# Shaping a nanobody against an AAA lid domain

The target was a ChlI/MoxR AAA lid domain-containing protein from the TACK group of archaea, possibly just one domain of the full protein. The site was largely helical, with hydrophobic W29, A36, L37, F39, I40, I54 and L57 among charged K32, R35 and E41, plus R62 in a loop.

Target sequence: MKKYIVEIVNKIRSMKEIRIGPGPRASIWLYKGSRALAFIEGRGYVIPDDVKKIALLAIPHRFKLKPEVDIEPIEIVRKALEEVEVPKL

Starting nanobody: QVQLQESGGGLVQAGGSLRLSCAASGYTFDFDATGWYRQAPGKEREFVAAIFLGGVPYYADSVKGRFTISRDNAKNTVYLQMNSLKPEDTAVYYCAAMELSPGTKDYWGQGTQVTVSS

Co-folded model of the target and the binder:
Amino acid sequence: MKKYIVEIVNKIRSMKEIRIGPGPRASIWLYKGSRALAFIEGRGYVIPDDVKKIALLAIPHRFKLKPEVDIEPIEIVRKALEEVEVPKL
Amino acid sequence: QVQLQESGGGLVQAGGSLRLSCAASGYTFDFDATGWYRQAPGKEREFVAAIFLGGVPYYADSVKGRFTISRDNAKNTVYLQMNSLKPEDTAVYYCAAMELSPGTKDYWGQGTQVTVSS
Repeated sequence: MKKYIVEIVNKIRSMKEIRIGPGPRASIWLYKGSRALAFIEGRGYVIPDDVKKIALLAIPHRFKLKPEVDIEPIEIVRKALEEVEVPKL
Repeated sequence: QVQLQESGGGLVQAGGSLRLSCAASGYTFDFDATGWYRQAPGKEREFVAAIFLGGVPYYADSVKGRFTISRDNAKNTVYLQMNSLKPEDTAVYYCAAMELSPGTKDYWGQGTQVTVSS
């Protein structure tokens, strides 16, 4: 699951709409947040859906778009999640 | 060592508001999540809301749009603002905190009664 988290953050950093990508703490927040969500859901393991939920909640506020871009930040995260390969468990 | 103390519970009329507080003592900066569960008589304890490391809130569907969780790091306190309260929100509300490293440890408060009357 750590590789998937890093790939999501790196995908967002690489998108042409991005002026300033998510900082290094973004991966930590995804990792710890997805573990906490799994625990709340009664699981001892993280699934890809946990990571996706946390990403949509946490990441739209952690990057800056170029001034000419007229897209909501959450839509950038949705696009990144669609483009990153979901690991099979 | 770690202690969680709830406050702010009480009796309120339907449609009213209440703010619960959960103050942590002992040490406080390593919680991966802090939040609230509730238990009504004859029912299982259920998740209400949590705030994750980095300030990310997460809510049960039954309270979305009515409850807001927040954290004051300077006071080591997590708040639950409960608006538009309904009789079905009547329960004992427990503060809970979670440390996921090393291993999983959870900490629980004593609970505070919230009663919502018609």

Every structure and binding outcome here was computed, not measured. Numbering runs sequentially along each chain rather than by an antibody scheme. Swaps always refer to the binder, and each mutant was built on and compared with the baseline, the best design up to that point.

## CDR2 and CDR3 along the helices

The first mutant paired A50L and P57K in CDR2, where A50 grazed target I40 and P57 grazed target L57. With these swaps, predicted contact with the target weakened sharply. No reliable pose emerged. Leucine may have crowded a small space, or lysine may have unsettled the loop.

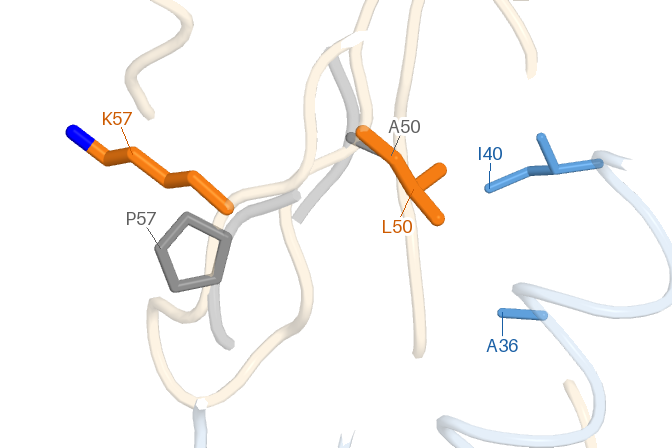
A50L and P57K with target A36 and I40, showing old side chains in gray, new ones in orange and target residues in blue. Throughout, dashed lines are the polar contacts of just the one model drawn; a bond that most other predictions lack is treated as absent in the text.

Next came L53F, Y58E and D106S. L53 rested on target K32, Y58 lay against target L37 while hydrogen-bonding to E41, and D106 brushed target F39. The modelled binder held on far more loosely than the baseline and had no dependable placement. Glutamate at 58 was a plausible culprit, removing a ring and bringing negative charge toward target E41.

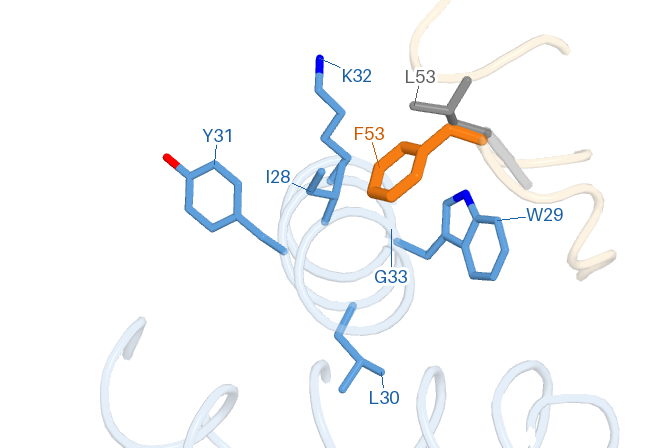
L53F laid onto the earlier pose, beside target W29, K32 and G33.

P57L and M98I replaced the proline that skimmed target L57 and a CDR3 methionine lying on target F39 and I40. Predicted affinity exceeded the baseline's, so this mutant became the new baseline. Binder L57 still made only glancing contact, while I98 kept target F39 but not I40. Binder D106 settled onto target F39, and binder L53 left target K32. The contacts did not clearly explain the gain, though a stiffer isoleucine might have steadied CDR3.

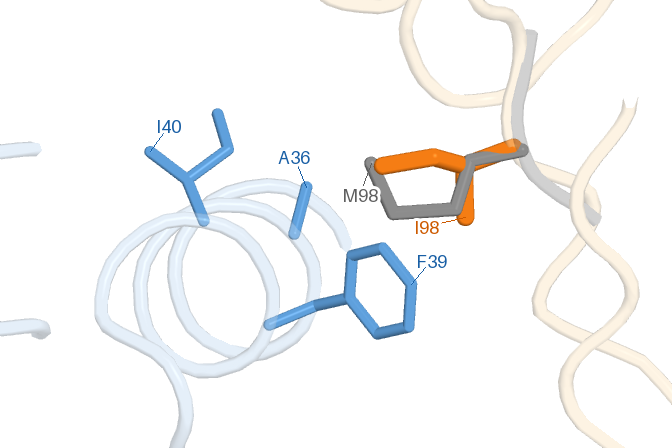
M98I with target A36, F39 and I40.

F52L and D106M changed a ring nestled among target G33, A36, L37, I40 and I54, and the aspartate on target F39. The mutant was expected to bind about as tightly, and the baseline stayed. L52 only brushed the ring's old patch, M106 lay on target F39, and binder L53 regained target K32. Perhaps methionine's better match to an aromatic neighbor offset the thinner packing at 52.

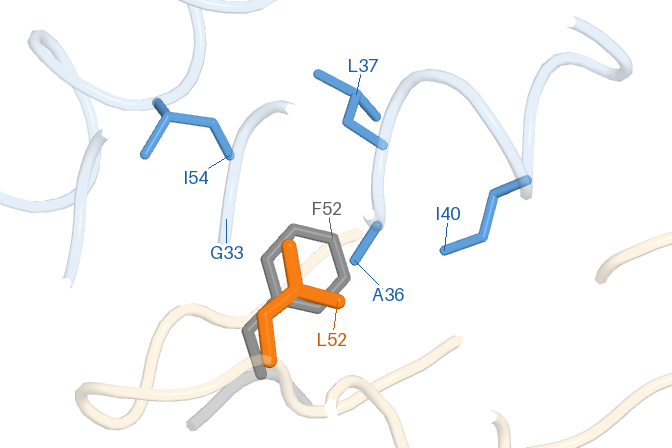
F52L with target G33, A36, L37, I40 and I54.

## Around target A36 and L37

F52W enlarged that same ring, and L100S shortened a leucine that lay across target K32, R35 and A36, with a backbone hydrogen bond to R35. The prediction was strongly unfavorable, with no convincing pose. Tryptophan may have been too large against the helix, and serine would have offered little hydrophobic cover.

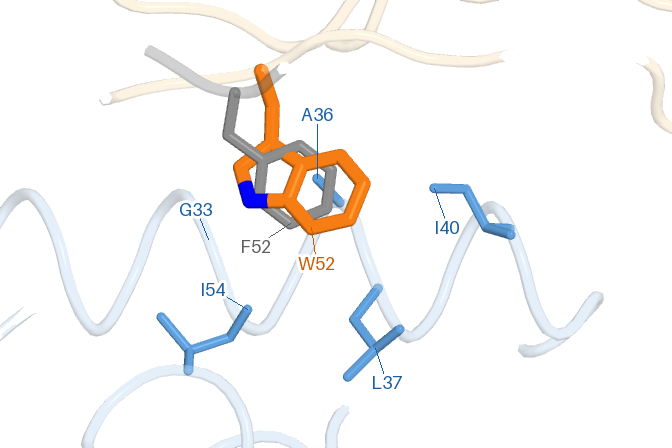
F52W with target G33, A36, L37, I40 and I54.

Another mutant combined L53F, Y58R and I98S. L53 now just grazed target W29, Y58 met target L37 and E41, and I98 sat on target F39. Computed binding weakened greatly, and the nanobody could not be placed reliably. Arginine could in principle pair with target E41, but the mutant gave up hydrophobic side chains at both 58 and 98, which probably cost more.

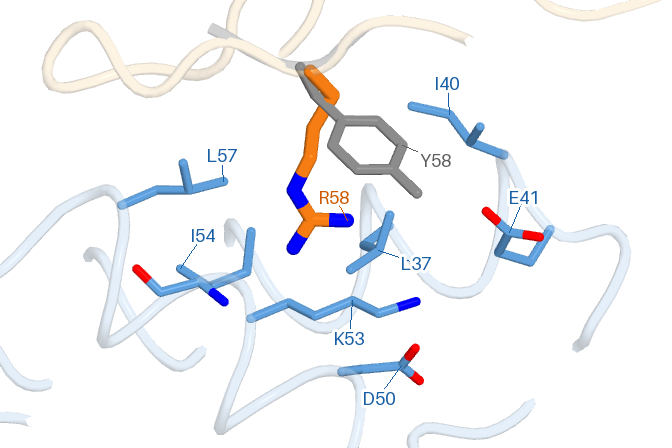
Y58R laid onto the earlier pose, near target L37, I40 and E41.

G54Q, L57R and Y58F all fell in CDR2. G54 made a backbone hydrogen bond to target R62, binder L57 skimmed target L57, and Y58 bonded to target E41 from its seat on L37. The modelled grip was looser than the baseline's. Q54 lay against target W29 and bonded to its backbone, R57 remained marginal, and F58 contacted target L37, I54 and L57. The bonds to target R62 and E41 were both gone, and the new contacts apparently did not repay them.

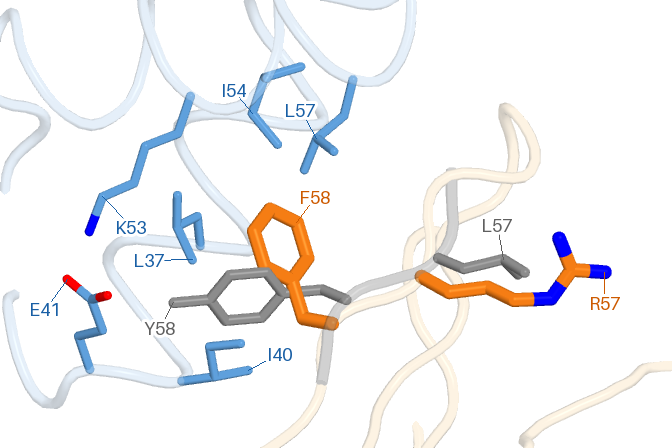
Y58F and L57R with target L37, E41, I54 and L57.

A50V and L100Y added bulk to the alanine just reaching target I40 and the leucine over target K32, R35 and A36. Predicted affinity trailed the baseline's by a wide margin. There was no trustworthy pose to inspect, but either larger side chain might have held the binder off the helix.

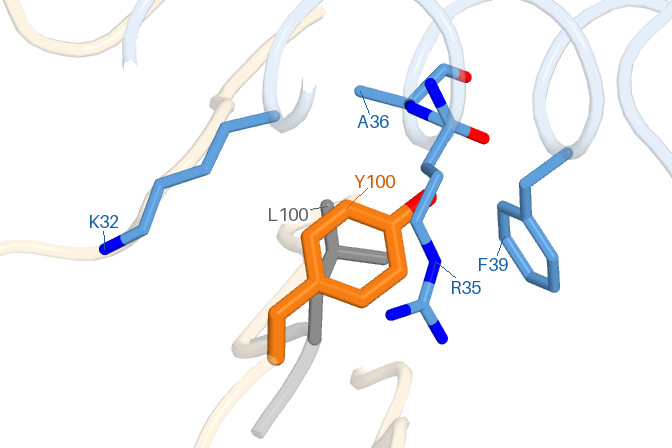
L100Y with target K32, R35, A36 and F39.

F52Y and T104V altered the ring beside target A36 and L37 and the threonine on target F39. This mutant was expected to bind much less tightly, and no clear pose was found. Valine is close to threonine in shape, so suspicion fell more on the tyrosine hydroxyl, a polar addition to a nonpolar patch, though neither swap was tested alone.

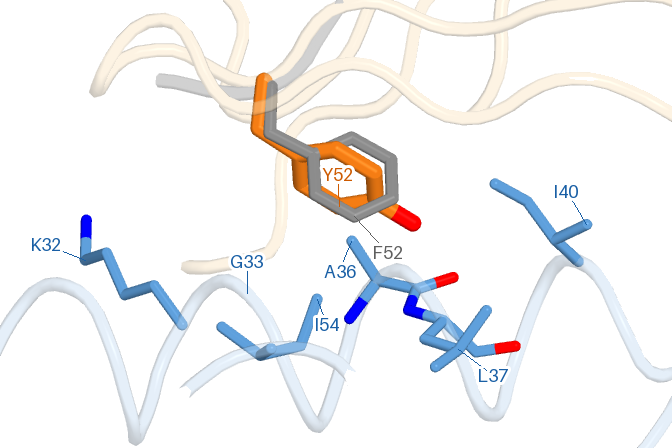
F52Y laid onto the earlier pose, near target G33, A36, L37 and I40.

V56M was then paired with L100Y. V56 rested on target L57 and A58, and L100 on target K32, R35 and A36. The computed effect was very unfavorable. M56 additionally reached target I54, while Y100 lay on target R35 and A36 and hydrogen-bonded to their backbone, but lost K32. These reasonable-looking contacts did not account for so large a drop, though both mutants carrying Y100 had fared poorly.

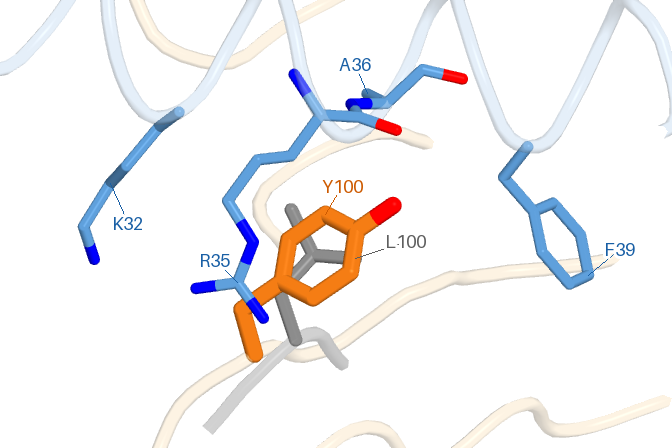
L100Y with target K32, R35, A36 and F39.

A33L, L57F and Y58E replaced a CDR1 alanine brushing target A36, the leucine brushing target L57, and the tyrosine on target L37 and E41. Predicted binding fell steeply, leaving no credible pose. Glutamate again risked repelling target E41, and the two bulkier residues may have added crowding.

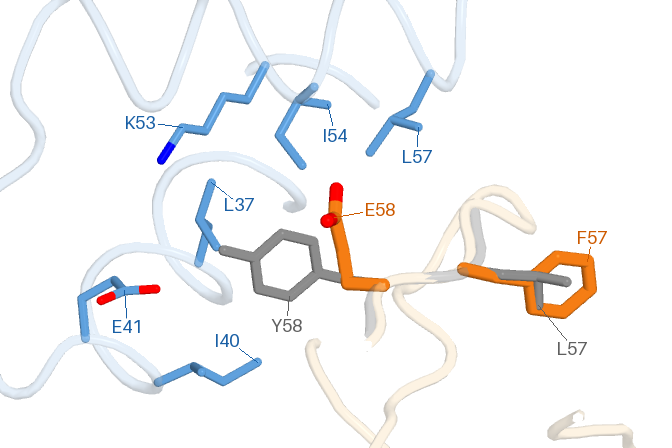
Y58E and L57F laid onto the earlier pose, near target L37, E41 and L57.

F52G and L100D changed the two hydrophobic residues that shared target A36. The binder was modelled as holding on far more loosely, without a settled position. Aspartate might seem suited to target K32 and R35, but leucine had packed against them, presumably along their carbon stems. Glycine, meanwhile, left nothing to cover the patch under 52.

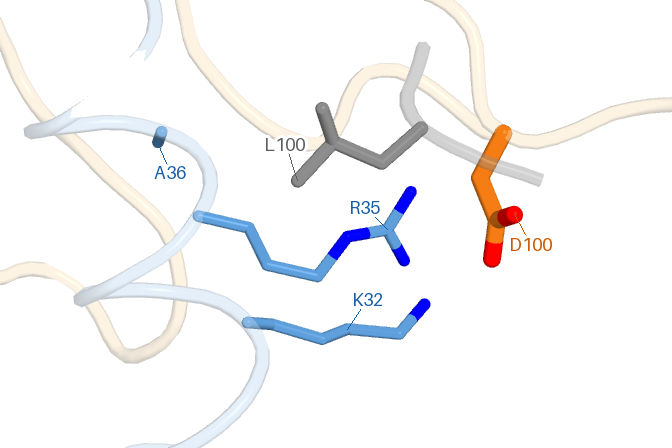
L100D laid onto the earlier pose, beside target K32, R35 and A36.

## CDR2 near W29 and CDR3 at F39

F52L returned, this time with G54A. The ring spanned the patch around target A36 and L37, and the glycine's backbone bonded to target R62. Predicted affinity surpassed the baseline's, and both swaps were carried forward. L52 sat on target A36 and L37, and binder L53 regained target K32. A54 kept the bond to target R62 while adding contact with W29. A methyl group probably reached the tryptophan without displacing the backbone, as glutamine may have done, although the gain belonged to the pair.

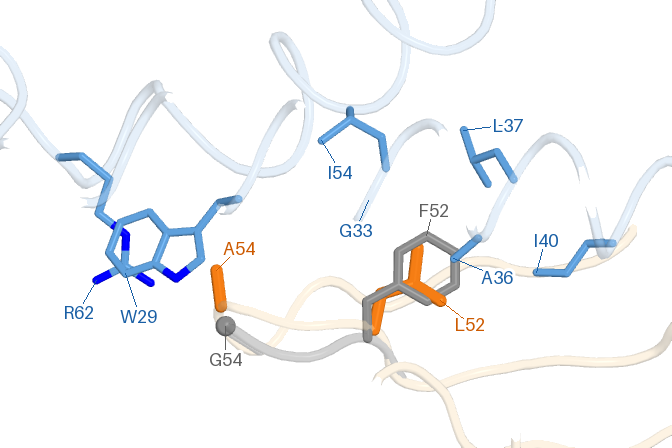
F52L and G54A with target W29, A36, L37 and R62.

L52N, L53M and Y58S followed. L52 covered target A36 and L37, L53 met target K32, and Y58 touched target L37 and I40 while bonding to E41. Binding was expected to be far weaker, and no pose was convincing. Small polar residues at 52 and 58 likely left the target's hydrophobic stripe poorly covered.

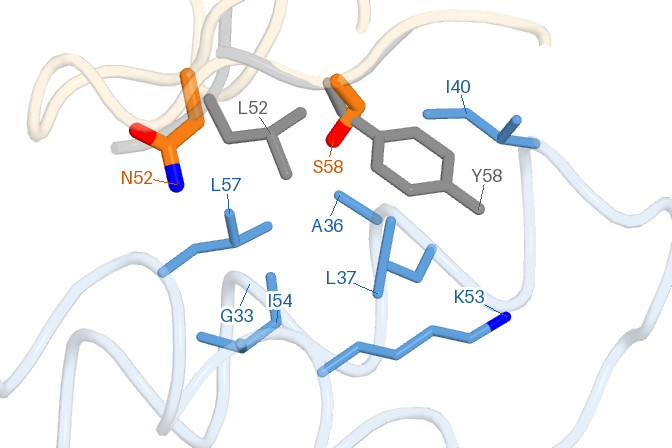
Y58S and L52N laid onto the earlier pose, near target A36, L37 and I40.

L53V, T104P and D106M changed the leucine on target K32 and two polar residues on target F39. The prediction was favorable, making this mutant the baseline. V53 touched both target W29 and K32. P104 and M106 stayed on target F39, binder L100 joined them, and binder I98 reached target I40. In exchange, binder D32 lost its salt bridge to target K32, binder L100 also left that lysine, and binder L52 left target L37. A more hydrophobic collar around F39 plausibly outweighed those losses, but no single swap could claim the gain.

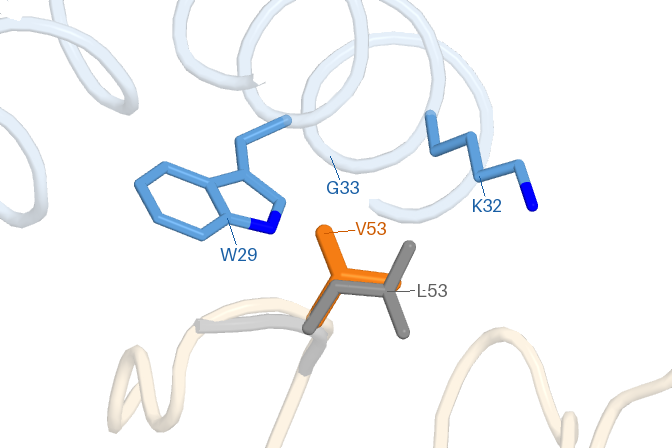
L53V with target W29, K32 and G33.

## CDR1 and the CDR2 turn

T28I and F31L changed CDR1 residues that had no lasting contact with the target. Predicted binding remained about the same, and the baseline was kept. Neither new side chain engaged the target, which probably explained the indifference.

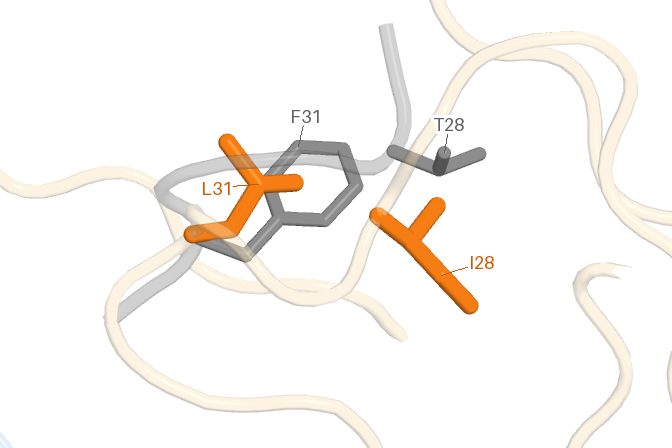
T28I and F31L, with no target residue close enough to draw.

A54K and V56Q replaced the alanine meeting target W29 and R62 and the valine on target L57 and A58. The modelled hold was far looser, with no reliable pose, so the baseline stood. Lysine may have been too long or been repelled by target R62, while glutamine put a polar group against a nonpolar surface.

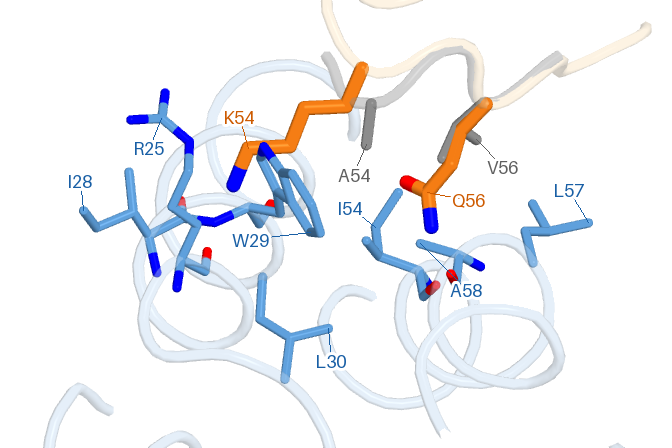
V56Q and A54K laid onto the earlier pose, near target W29, L57 and A58.

## What the target wants

The best design carried F52L, L53V, G54A, P57L, M98I, T104P and D106M. It was predicted to bind far better than the starting nanobody, with a confidently modelled interface.

Final nanobody: QVQLQESGGGLVQAGGSLRLSCAASGYTFDFDATGWYRQAPGKEREFVAAILVAGVLYYADSVKGRFTISRDNAKNTVYLQMNSLKPEDTAVYYCAAIELSPGPKMYWGQGTQVTVSS

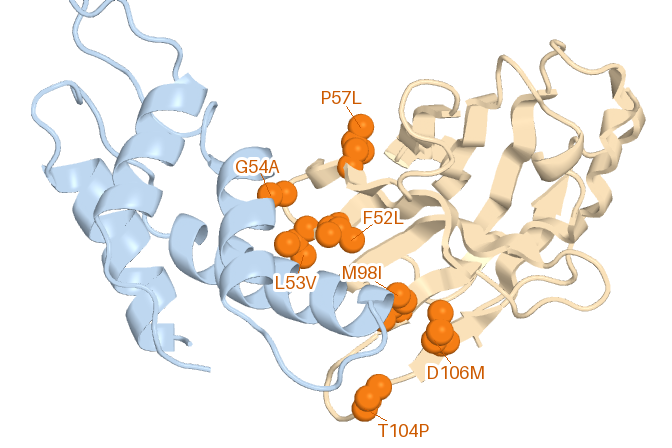
The final complex, with the target in pale blue, the binder in pale orange and side chains that differ from the start as orange spheres.

The predictions favored compact hydrophobic side chains against these helices. In CDR3, I98, L100, P104 and M106 surrounded target F39, with L100 also covering target R35 and A36. Binder I98 and framework F47 met target I40. In CDR2, the favored set was leucine at 52 on target A36, valine at 53 on target W29 and K32, and valine at 56 on target L57 and A58.

Two positions combined packing with hydrogen bonds: a small alanine at 54, touching target W29 with its backbone bonded to R62, and tyrosine at 58, lying on target L37 and bonding to E41. The starting salt bridge appeared dispensable.

Because swaps came in groups, the warnings are tentative. The predictions disfavored mutants with extra bulk at binder positions 50, 52 or 100, long polar side chains at 54 or 56, small or charged polar residues at 52, 98 or 100, or any of the tested replacements for Y58.